A helix that mixes greasy and charged side chains poses an awkward problem: a binder has to cover the hydrocarbon without burying a charge that has no partner. The site here was such a helix, together with neighbouring loops, on an Arm DNA-binding domain-containing protein from Cyanophyceae. The binder was a nanobody, numbered sequentially along its chain rather than by an antibody scheme. All structures and binding outcomes described here were computed, not measured.

Target sequence: MSNSQRLPKGSVSIEGFQGWLRLRLPRQLYGGKQKYLTLGMADTLENRKAAELKARQIELDIISDNFDATLELIRANL

Starting nanobody: EVQLVESGGGLVQAGGSLRLSCVASGITGDFPTLAWYRQPPGNERDWVATIVADLIRYADSVKGRFTVSRDNAKNTLYLQMNSLEPEDTATYYCWDYGRNIWGQGTLVTVSS

This is the structural model for those sequences.
Amino acid sequence: MSNSQRLPKGSVSIEGFQGWLRLRLPRQLYGGKQKYLTLGMADTLENRKAAELKARQIELDIISDNFDATLELIRANL
Amino acid sequence: EVQLVESGGGLVQAGGSLRLSCVASGITGDFPTLAWYRQPPGNERDWVATIVADLIRYADSVKGRFTVSRDNAKNTLYLQMNSLEPEDTATYYCWDYGRNIWGQGTLVTVSS
């Protein structure tokens, strides 16, 4: 984890869990509960780059009033 | 505490241009993720544009006419508005999504 400890509040962050990548979604979307989106990717440097792009796209959707909190559309396109 | 101050609003004729600024102060750490919203008279706030890292998205109603940019060294978000139309008349707000903080707004009036 480089300088990622300084991500702005409300960010989507990338986390390795048991060798696989997932995204941590902002708690404010889920009433204070932590929600994860598993990516189906092994935790490698190349896959972290892809996850970073996905994380920023999700943030863009959230801030642009275009986010599906059910995650159904996002999961269909993974 | 983070504070946002918008400026650059004014009266302009249709077809004209304005450049808005949103200066963020009180920042510790990374520059906040900011967006532009606007509130036409008598209406709710509408999303205008968002920048996240290098990704930019615009509302369909302003695509091709508005350009958002960011100067991280100056903690400033910009909105360049070209080819202004009367329906662009609104108070424009800068929004810090993560902190749920809004600026006080800057009024843009586009006359026909």

The starting design, by default the best design so far, had no reliable predicted position on the target.

The first mutant combined T50W and A53E in CDR2 with Y97K in CDR3, and the starting design was predicted to remain the better binder. A bulky ring and new charges brought no convincing docking, so there were no contacts to explain the difference.

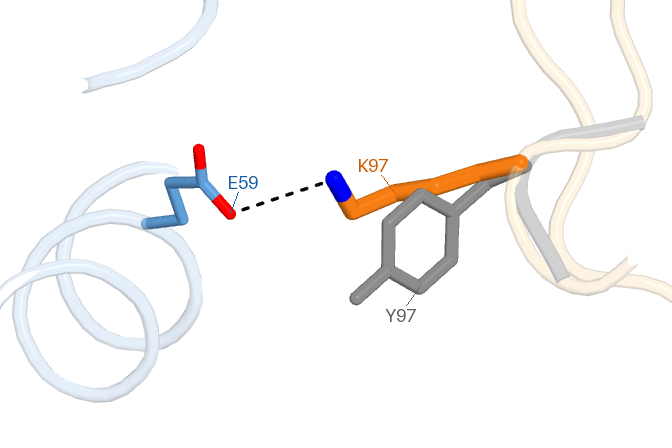
Y97K near target Glu59, with the old binder laid onto the new pose; in the close-ups the old side chain is gray, the new one orange and target residues blue. Only one of the repeated predictions is pictured each time, with dashes for its possible hydrogen bonds; the description keeps to bonds found in a majority of the models.

F31Y in CDR1, with Y97Q and G98A, was predicted to destabilize the complex. The mutant added a hydroxyl in one loop and gave up a ring in another, but its placement was too uncertain to interpret.

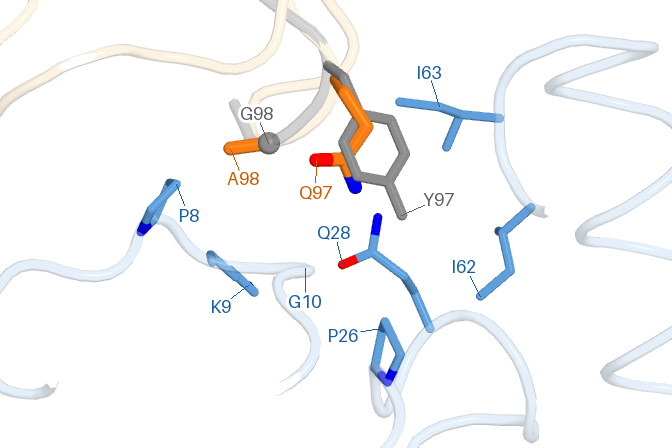
Y97Q and G98A near target Pro8, Lys9, Gly10, Ile62 and Ile63.

The D30K mutant's predicted binding underperformed that of the starting design. This charge reversal in CDR1 also left the nanobody without a dependable binding position, and the cause of the decline was unclear.

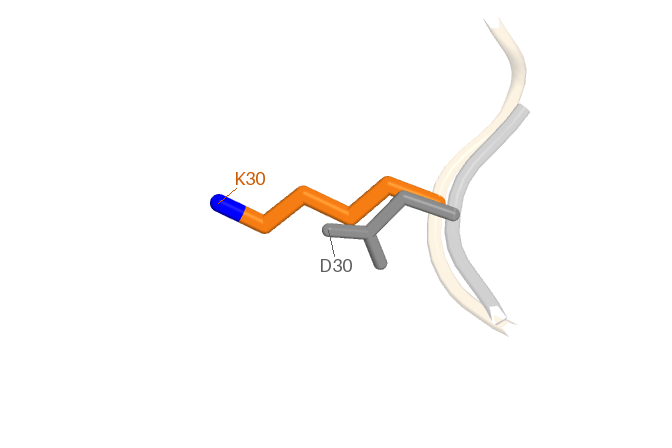
D30K, with the old binder laid onto the new pose and no target residue close enough to draw.

Against the starting design, T50A with G98Y was predicted to make a better binder, and both were carried forward. A credible complex now appeared. Binder Tyr98 lay against target Pro8, Ser11 and Glu59 and hydrogen-bonded to that glutamate, while binder Ala50 grazed target Leu60 and Ile63. Tyrosine offers a broad face and a polar tip, which plausibly suited this junction of loop and helix, though the two mutations were not tested separately.

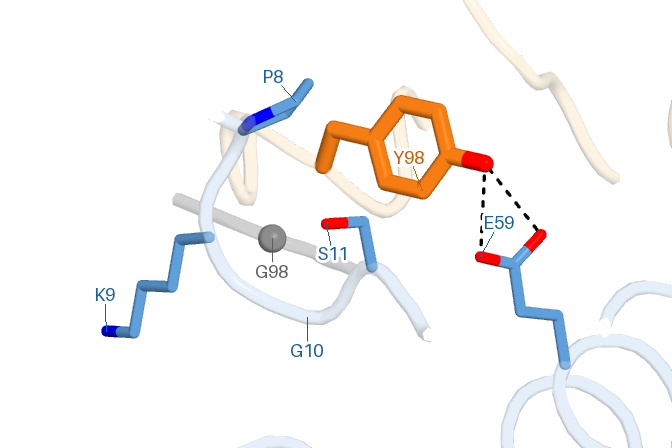
G98Y beside target Pro8, Lys9, Gly10, Ser11 and Glu59.

The mutant carrying V52Y, L55Y and Y97V was predicted to bind far less tightly than the best design so far. Binder Val52 had rested on target Arg56, Glu59 and Leu60, and binder Leu55 on target Leu53, Arg56, Gln57 and Leu60. Binder Tyr97 had covered target Gly10, Ile62 and Ile63, hydrogen-bonding to the Gly10 backbone. The mutant had no trustworthy pose, perhaps because two new rings crowded the helix while valine left a gap.

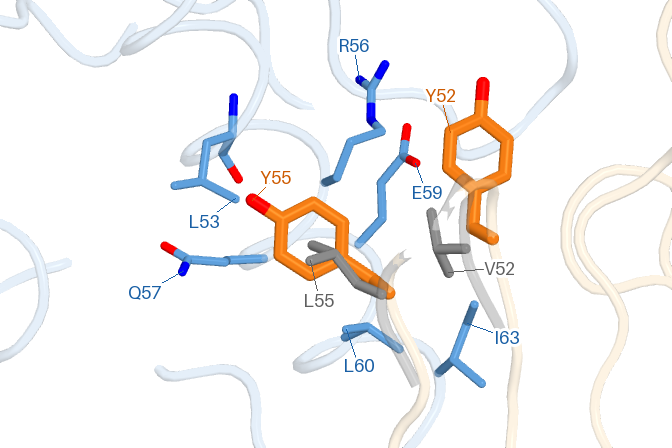
L55Y and V52Y laid onto the earlier pose, near target Leu53, Arg56, Gln57, Glu59 and Leu60.

With Y97F, the nanobody was expected roughly to match the best design so far, which stayed in place. Removing the hydroxyl cost the hydrogen bond to target Gly10, but the ring kept target Ile62 and Ile63 and now met Pro8 and Glu59. Hydrophobic packing therefore seemed to matter more here than that bond.

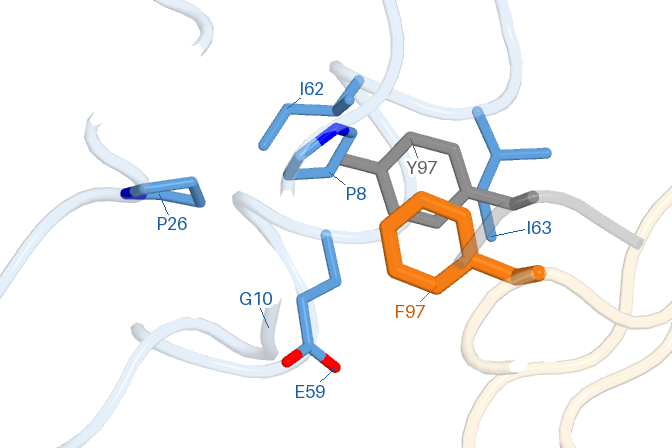
Y97F among target Pro8, Gly10, Glu59, Ile62 and Ile63.

Together, V52I, Y97Q and Y98H were predicted to make the complex less stable. The mutations enlarged a side chain already against the target helix and replaced both CDR3 tyrosines with smaller polar residues. Reduced hydrophobic cover was a possible cause, but the docking became too uncertain to tell.

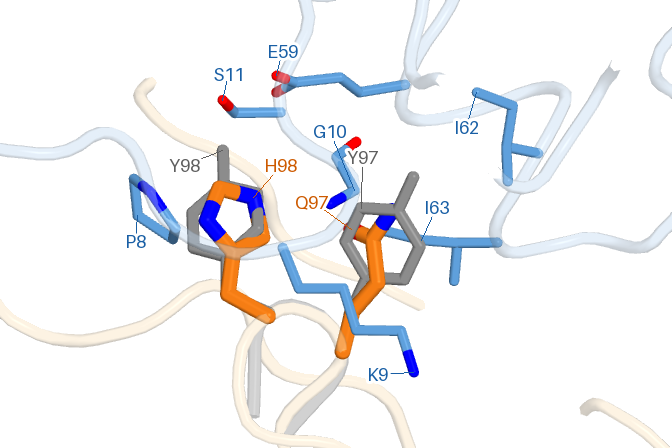
Y97Q and Y98H laid onto the earlier pose, near target Pro8, Gly10, Glu59, Ile62 and Ile63.

In predicted binding, L55S fell short of the best design so far. Binder Leu55 had spanned target Leu53, Arg56, Gln57 and Leu60, whereas serine only brushed the last two. Long polar side chains such as arginine have hydrocarbon stems, so this patch was greasier than its sequence suggested, and serine was probably too short to cover it.

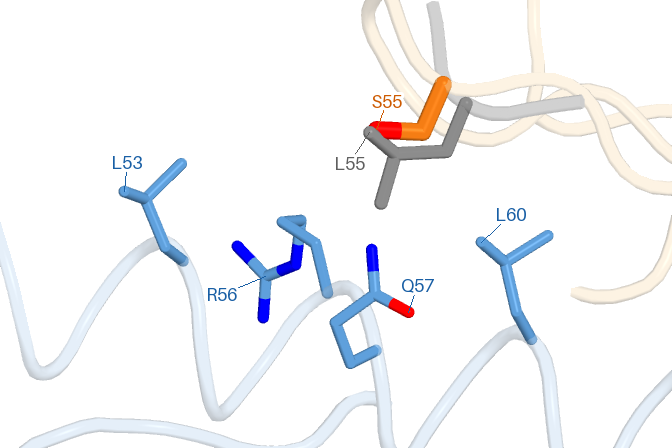
L55S facing target Leu53, Arg56, Gln57 and Leu60.

A50T with R57K was predicted to leave the nanobody a poorer binder. Like the arginine before it, binder Lys57 leaned on target Leu60 and formed a salt bridge with Asp61, but it lacked the hydrogen bond to Ser64. Binder Thr50 took up that bond and pressed on target Leu60 and Ile63, while binder Ala53 lost touch with target Arg56. The larger residue at 50 may have nudged CDR2, or lysine may have been an imperfect substitute.

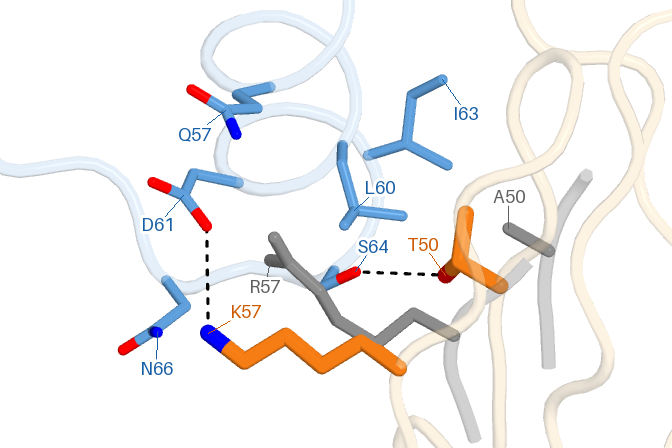
R57K and A50T near target Leu60, Asp61, Ile63 and Ser64.

A mutant with L34M, D54G and Y97F was modelled as binding less tightly than the best design so far, and it could not be placed with confidence. Neither Leu34 nor Asp54 of the binder had touched the target consistently, and Y97F alone had been about neutral. An indirect effect on loop shape was possible, but the contacts gave no explanation.

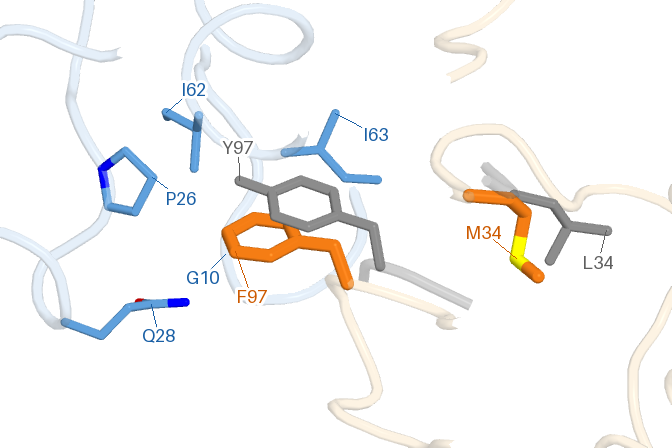
Y97F and L34M, shown with target Gly10, Ile62 and Ile63.

With W95M in CDR3, predicted binding was about level with the best design so far, and tryptophan was retained. Binder Trp95 had touched target Ile63, whereas methionine found no steady partner. Binder Tyr37 lost its hydrogen bond to the Ile63 backbone, and binder Tyr97 let go of target Gly10. However, binder Trp47 settled onto Ile63 and binder Arg57 packed against target Asp61, which may have compensated.

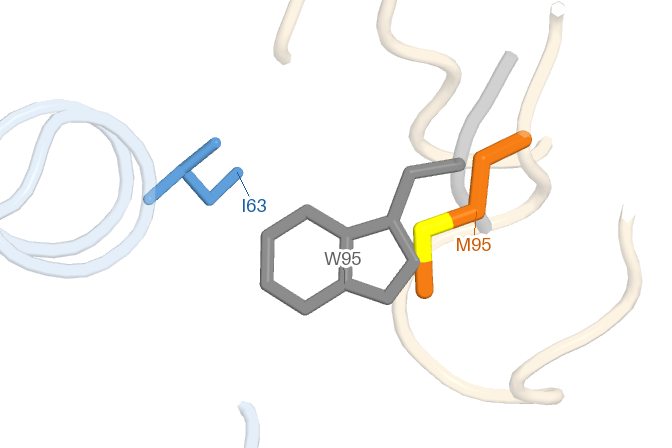
W95M beside target Ile63.

The predicted effect of R57L was a less stable complex. Leucine preserved the packing on target Leu60 but could supply neither the salt bridge to Asp61 nor the hydrogen bond to Ser64. This single mutation suggested that arginine's charged tip contributed something its greasy stem could not.

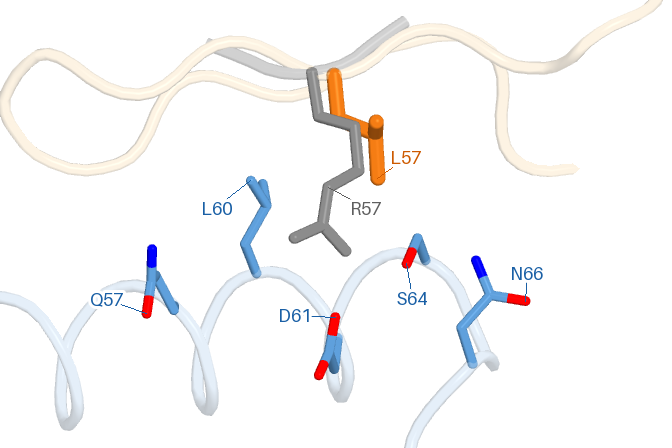
R57L near target Leu60, Asp61 and Ser64.

The combination of A35I, L55I and Y98K fell far below the best design so far in predicted binding. Binder Ala35, in CDR1, had just reached target Ile63, so isoleucine may have been too big there. The other mutations moved the branch point of binder Leu55 and removed the ring lying on target Pro8. With no reliable pose remaining, their effects could not be separated.

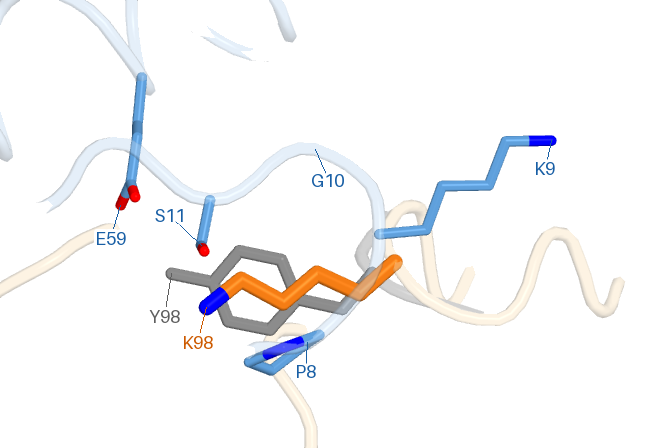
Y98K laid onto the earlier pose, near target Pro8, Ser11 and Glu59.

Against the best design so far, L55G, R57Y and Y97I were predicted to give a much poorer binder. Glycine had no side chain to lay on the target helix, tyrosine had no charge for target Asp61, and isoleucine replaced the ring over target Ile62 and Ile63. No convincing complex formed, consistent with the earlier costs of shrinking binder Leu55 or neutralizing binder Arg57.

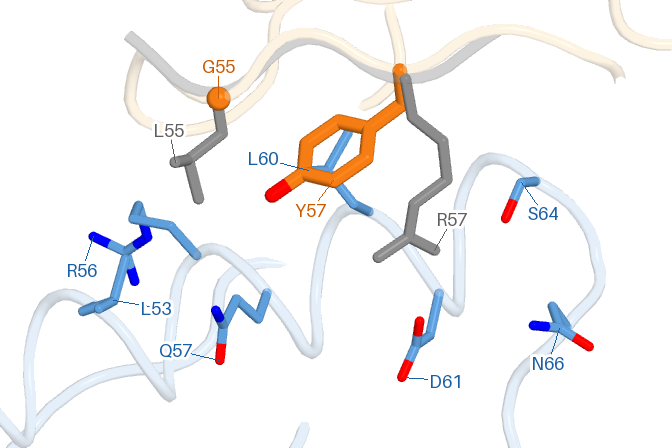
R57Y and L55G laid onto the earlier pose, near target Leu53, Arg56, Leu60 and Asp61.

The Y97H and Y98W mutant was expected to bind more weakly than the best design so far. Binder His97 kept only target Ile63, giving up Gly10 and Ile62. Binder Trp98 covered target Pro8, Gly10, Ser11 and Glu59 but made no hydrogen bond to the glutamate, and binder Trp95 came away from Ile63. A larger ring apparently did not make up for these losses.

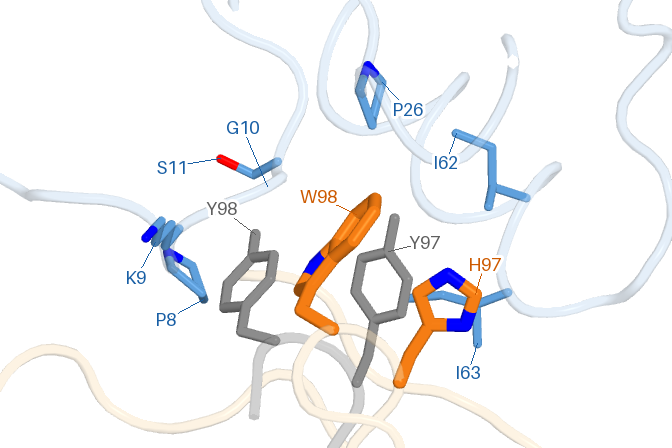
Y98W and Y97H near target Pro8, Gly10, Ser11, Ile62 and Ile63.

With A53Y, the nanobody was predicted to outperform the best design so far, and the mutation was kept. Both alanine and tyrosine packed against target Arg56, so the partner did not change. An aromatic ring can cover more of an arginine than a methyl group can, and may interact favourably with its positive charge, which could explain the gain.

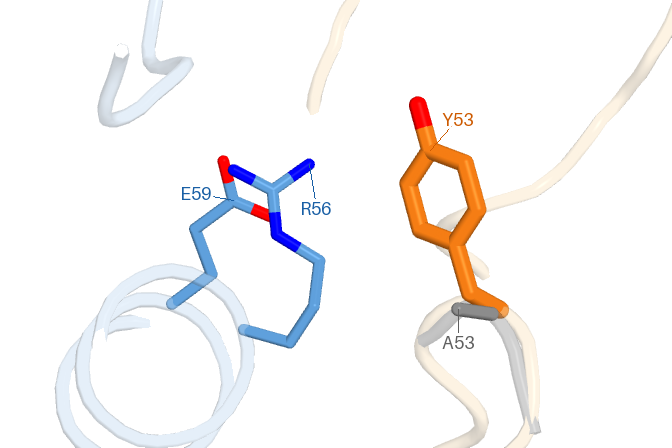
A53Y beside target Arg56 and Glu59.

R57V with W95M was predicted to destabilize the complex severely. Binder Arg57 had been holding target Leu60 and Asp61, and binder Trp95 target Ile63, but the mutant had no dependable placement. Since W95M had been tolerated before Tyr53 arrived, suspicion fell on losing the arginine, although the mutations may have compounded each other.

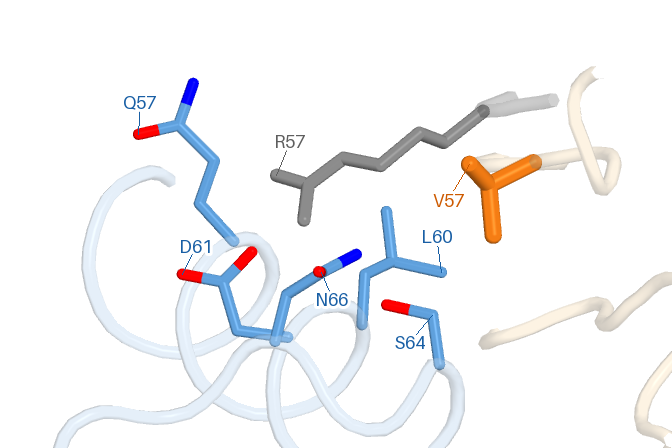
R57V near target Leu60, Asp61 and Ser64.

The L55V mutant's computed binding lagged far behind the best design so far. Valine held on to target Leu60 but lost Leu53, Arg56 and Gln57. It is hydrophobic like leucine, but shorter and branched nearer the backbone. Taken with the serine result, this implied that the position needed reach as well as greasiness.

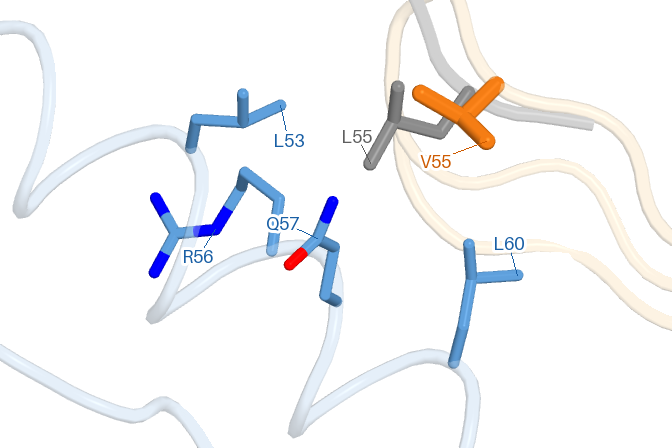
L55V facing target Leu53, Arg56, Gln57 and Leu60.

Against the best design so far, D54G, Y97M and N100D were predicted to make a far better binder, and all were kept. Binder Asp100 packed against target Lys9 and formed a salt bridge with it, where asparagine had made no steady contact. Binder Met97 gave up tyrosine's hydrogen bond but retained target Gly10, Ile62 and Ile63 and added Lys9. That lysine also gained packing from binder Trp95 and a backbone-to-backbone hydrogen bond with binder Tyr98, while binder Tyr53 now hydrogen-bonded to target Arg56. Binder Gly54, like the aspartate before it, had no steady partner. Engaging Lys9 probably helped, but no single mutation could be credited.

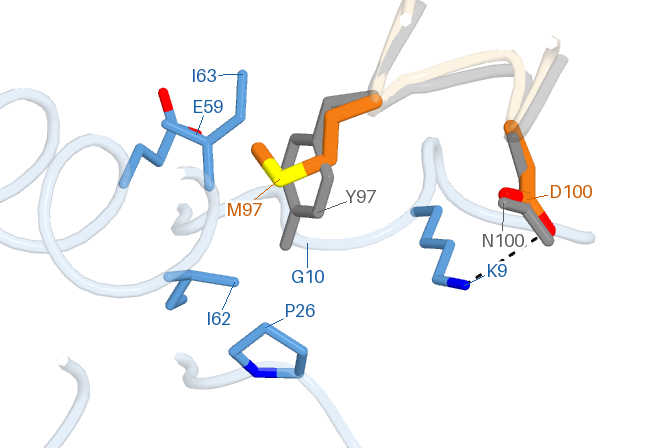
Y97M and N100D near target Lys9, Gly10, Ile62 and Ile63.

That mutant was the best overall, with a confidently modelled interface and far better predicted binding than the start. It carried T50A, A53Y, D54G, Y97M, G98Y and N100D.

Final nanobody: EVQLVESGGGLVQAGGSLRLSCVASGITGDFPTLAWYRQPPGNERDWVAAIVYGLIRYADSVKGRFTVSRDNAKNTLYLQMNSLEPEDTATYYCWDMYRDIWGQGTLVTVSS

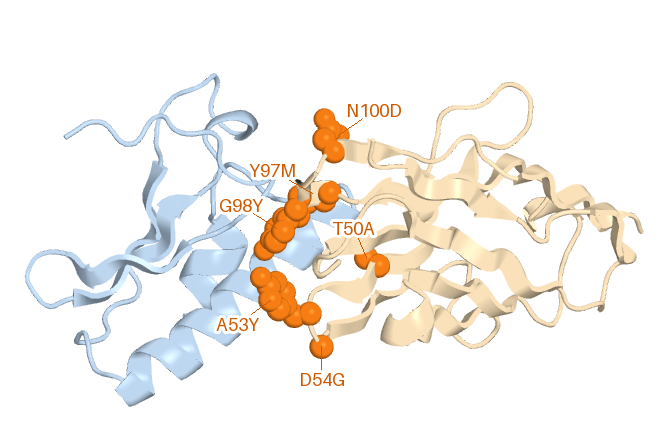
The whole final complex, with the target pale blue, the binder pale orange and side chains that differ from the start as orange spheres.

Along the target helix, the predictions favoured hydrophobic cover flanked by complementary polar groups. The clearest preferences were binder Leu55 across target Leu53 to Leu60, binder Arg57 paired with target Asp61, and binder Tyr53 against target Arg56, with binder Val52 packing alongside. Around target Ile63, the best design placed small alanines at 35 and 50, the replaceable Trp95, and a backbone hydrogen bond from framework Tyr37, while framework Trp47 met target Ser64.

Toward the target loop, the predictions favoured a sizeable hydrophobic side chain at binder 97, tyrosine at 98 bridging target Pro8 and Glu59, and aspartate at 100 facing target Lys9, although this evidence came mostly from combined mutations. They argued against shortening Leu55 or removing the charge at 57 and, less firmly, against adding bulk at 35, 50 or 52 or putting histidine, glutamine or lysine in place of the hydrophobic cover at 97 and 98.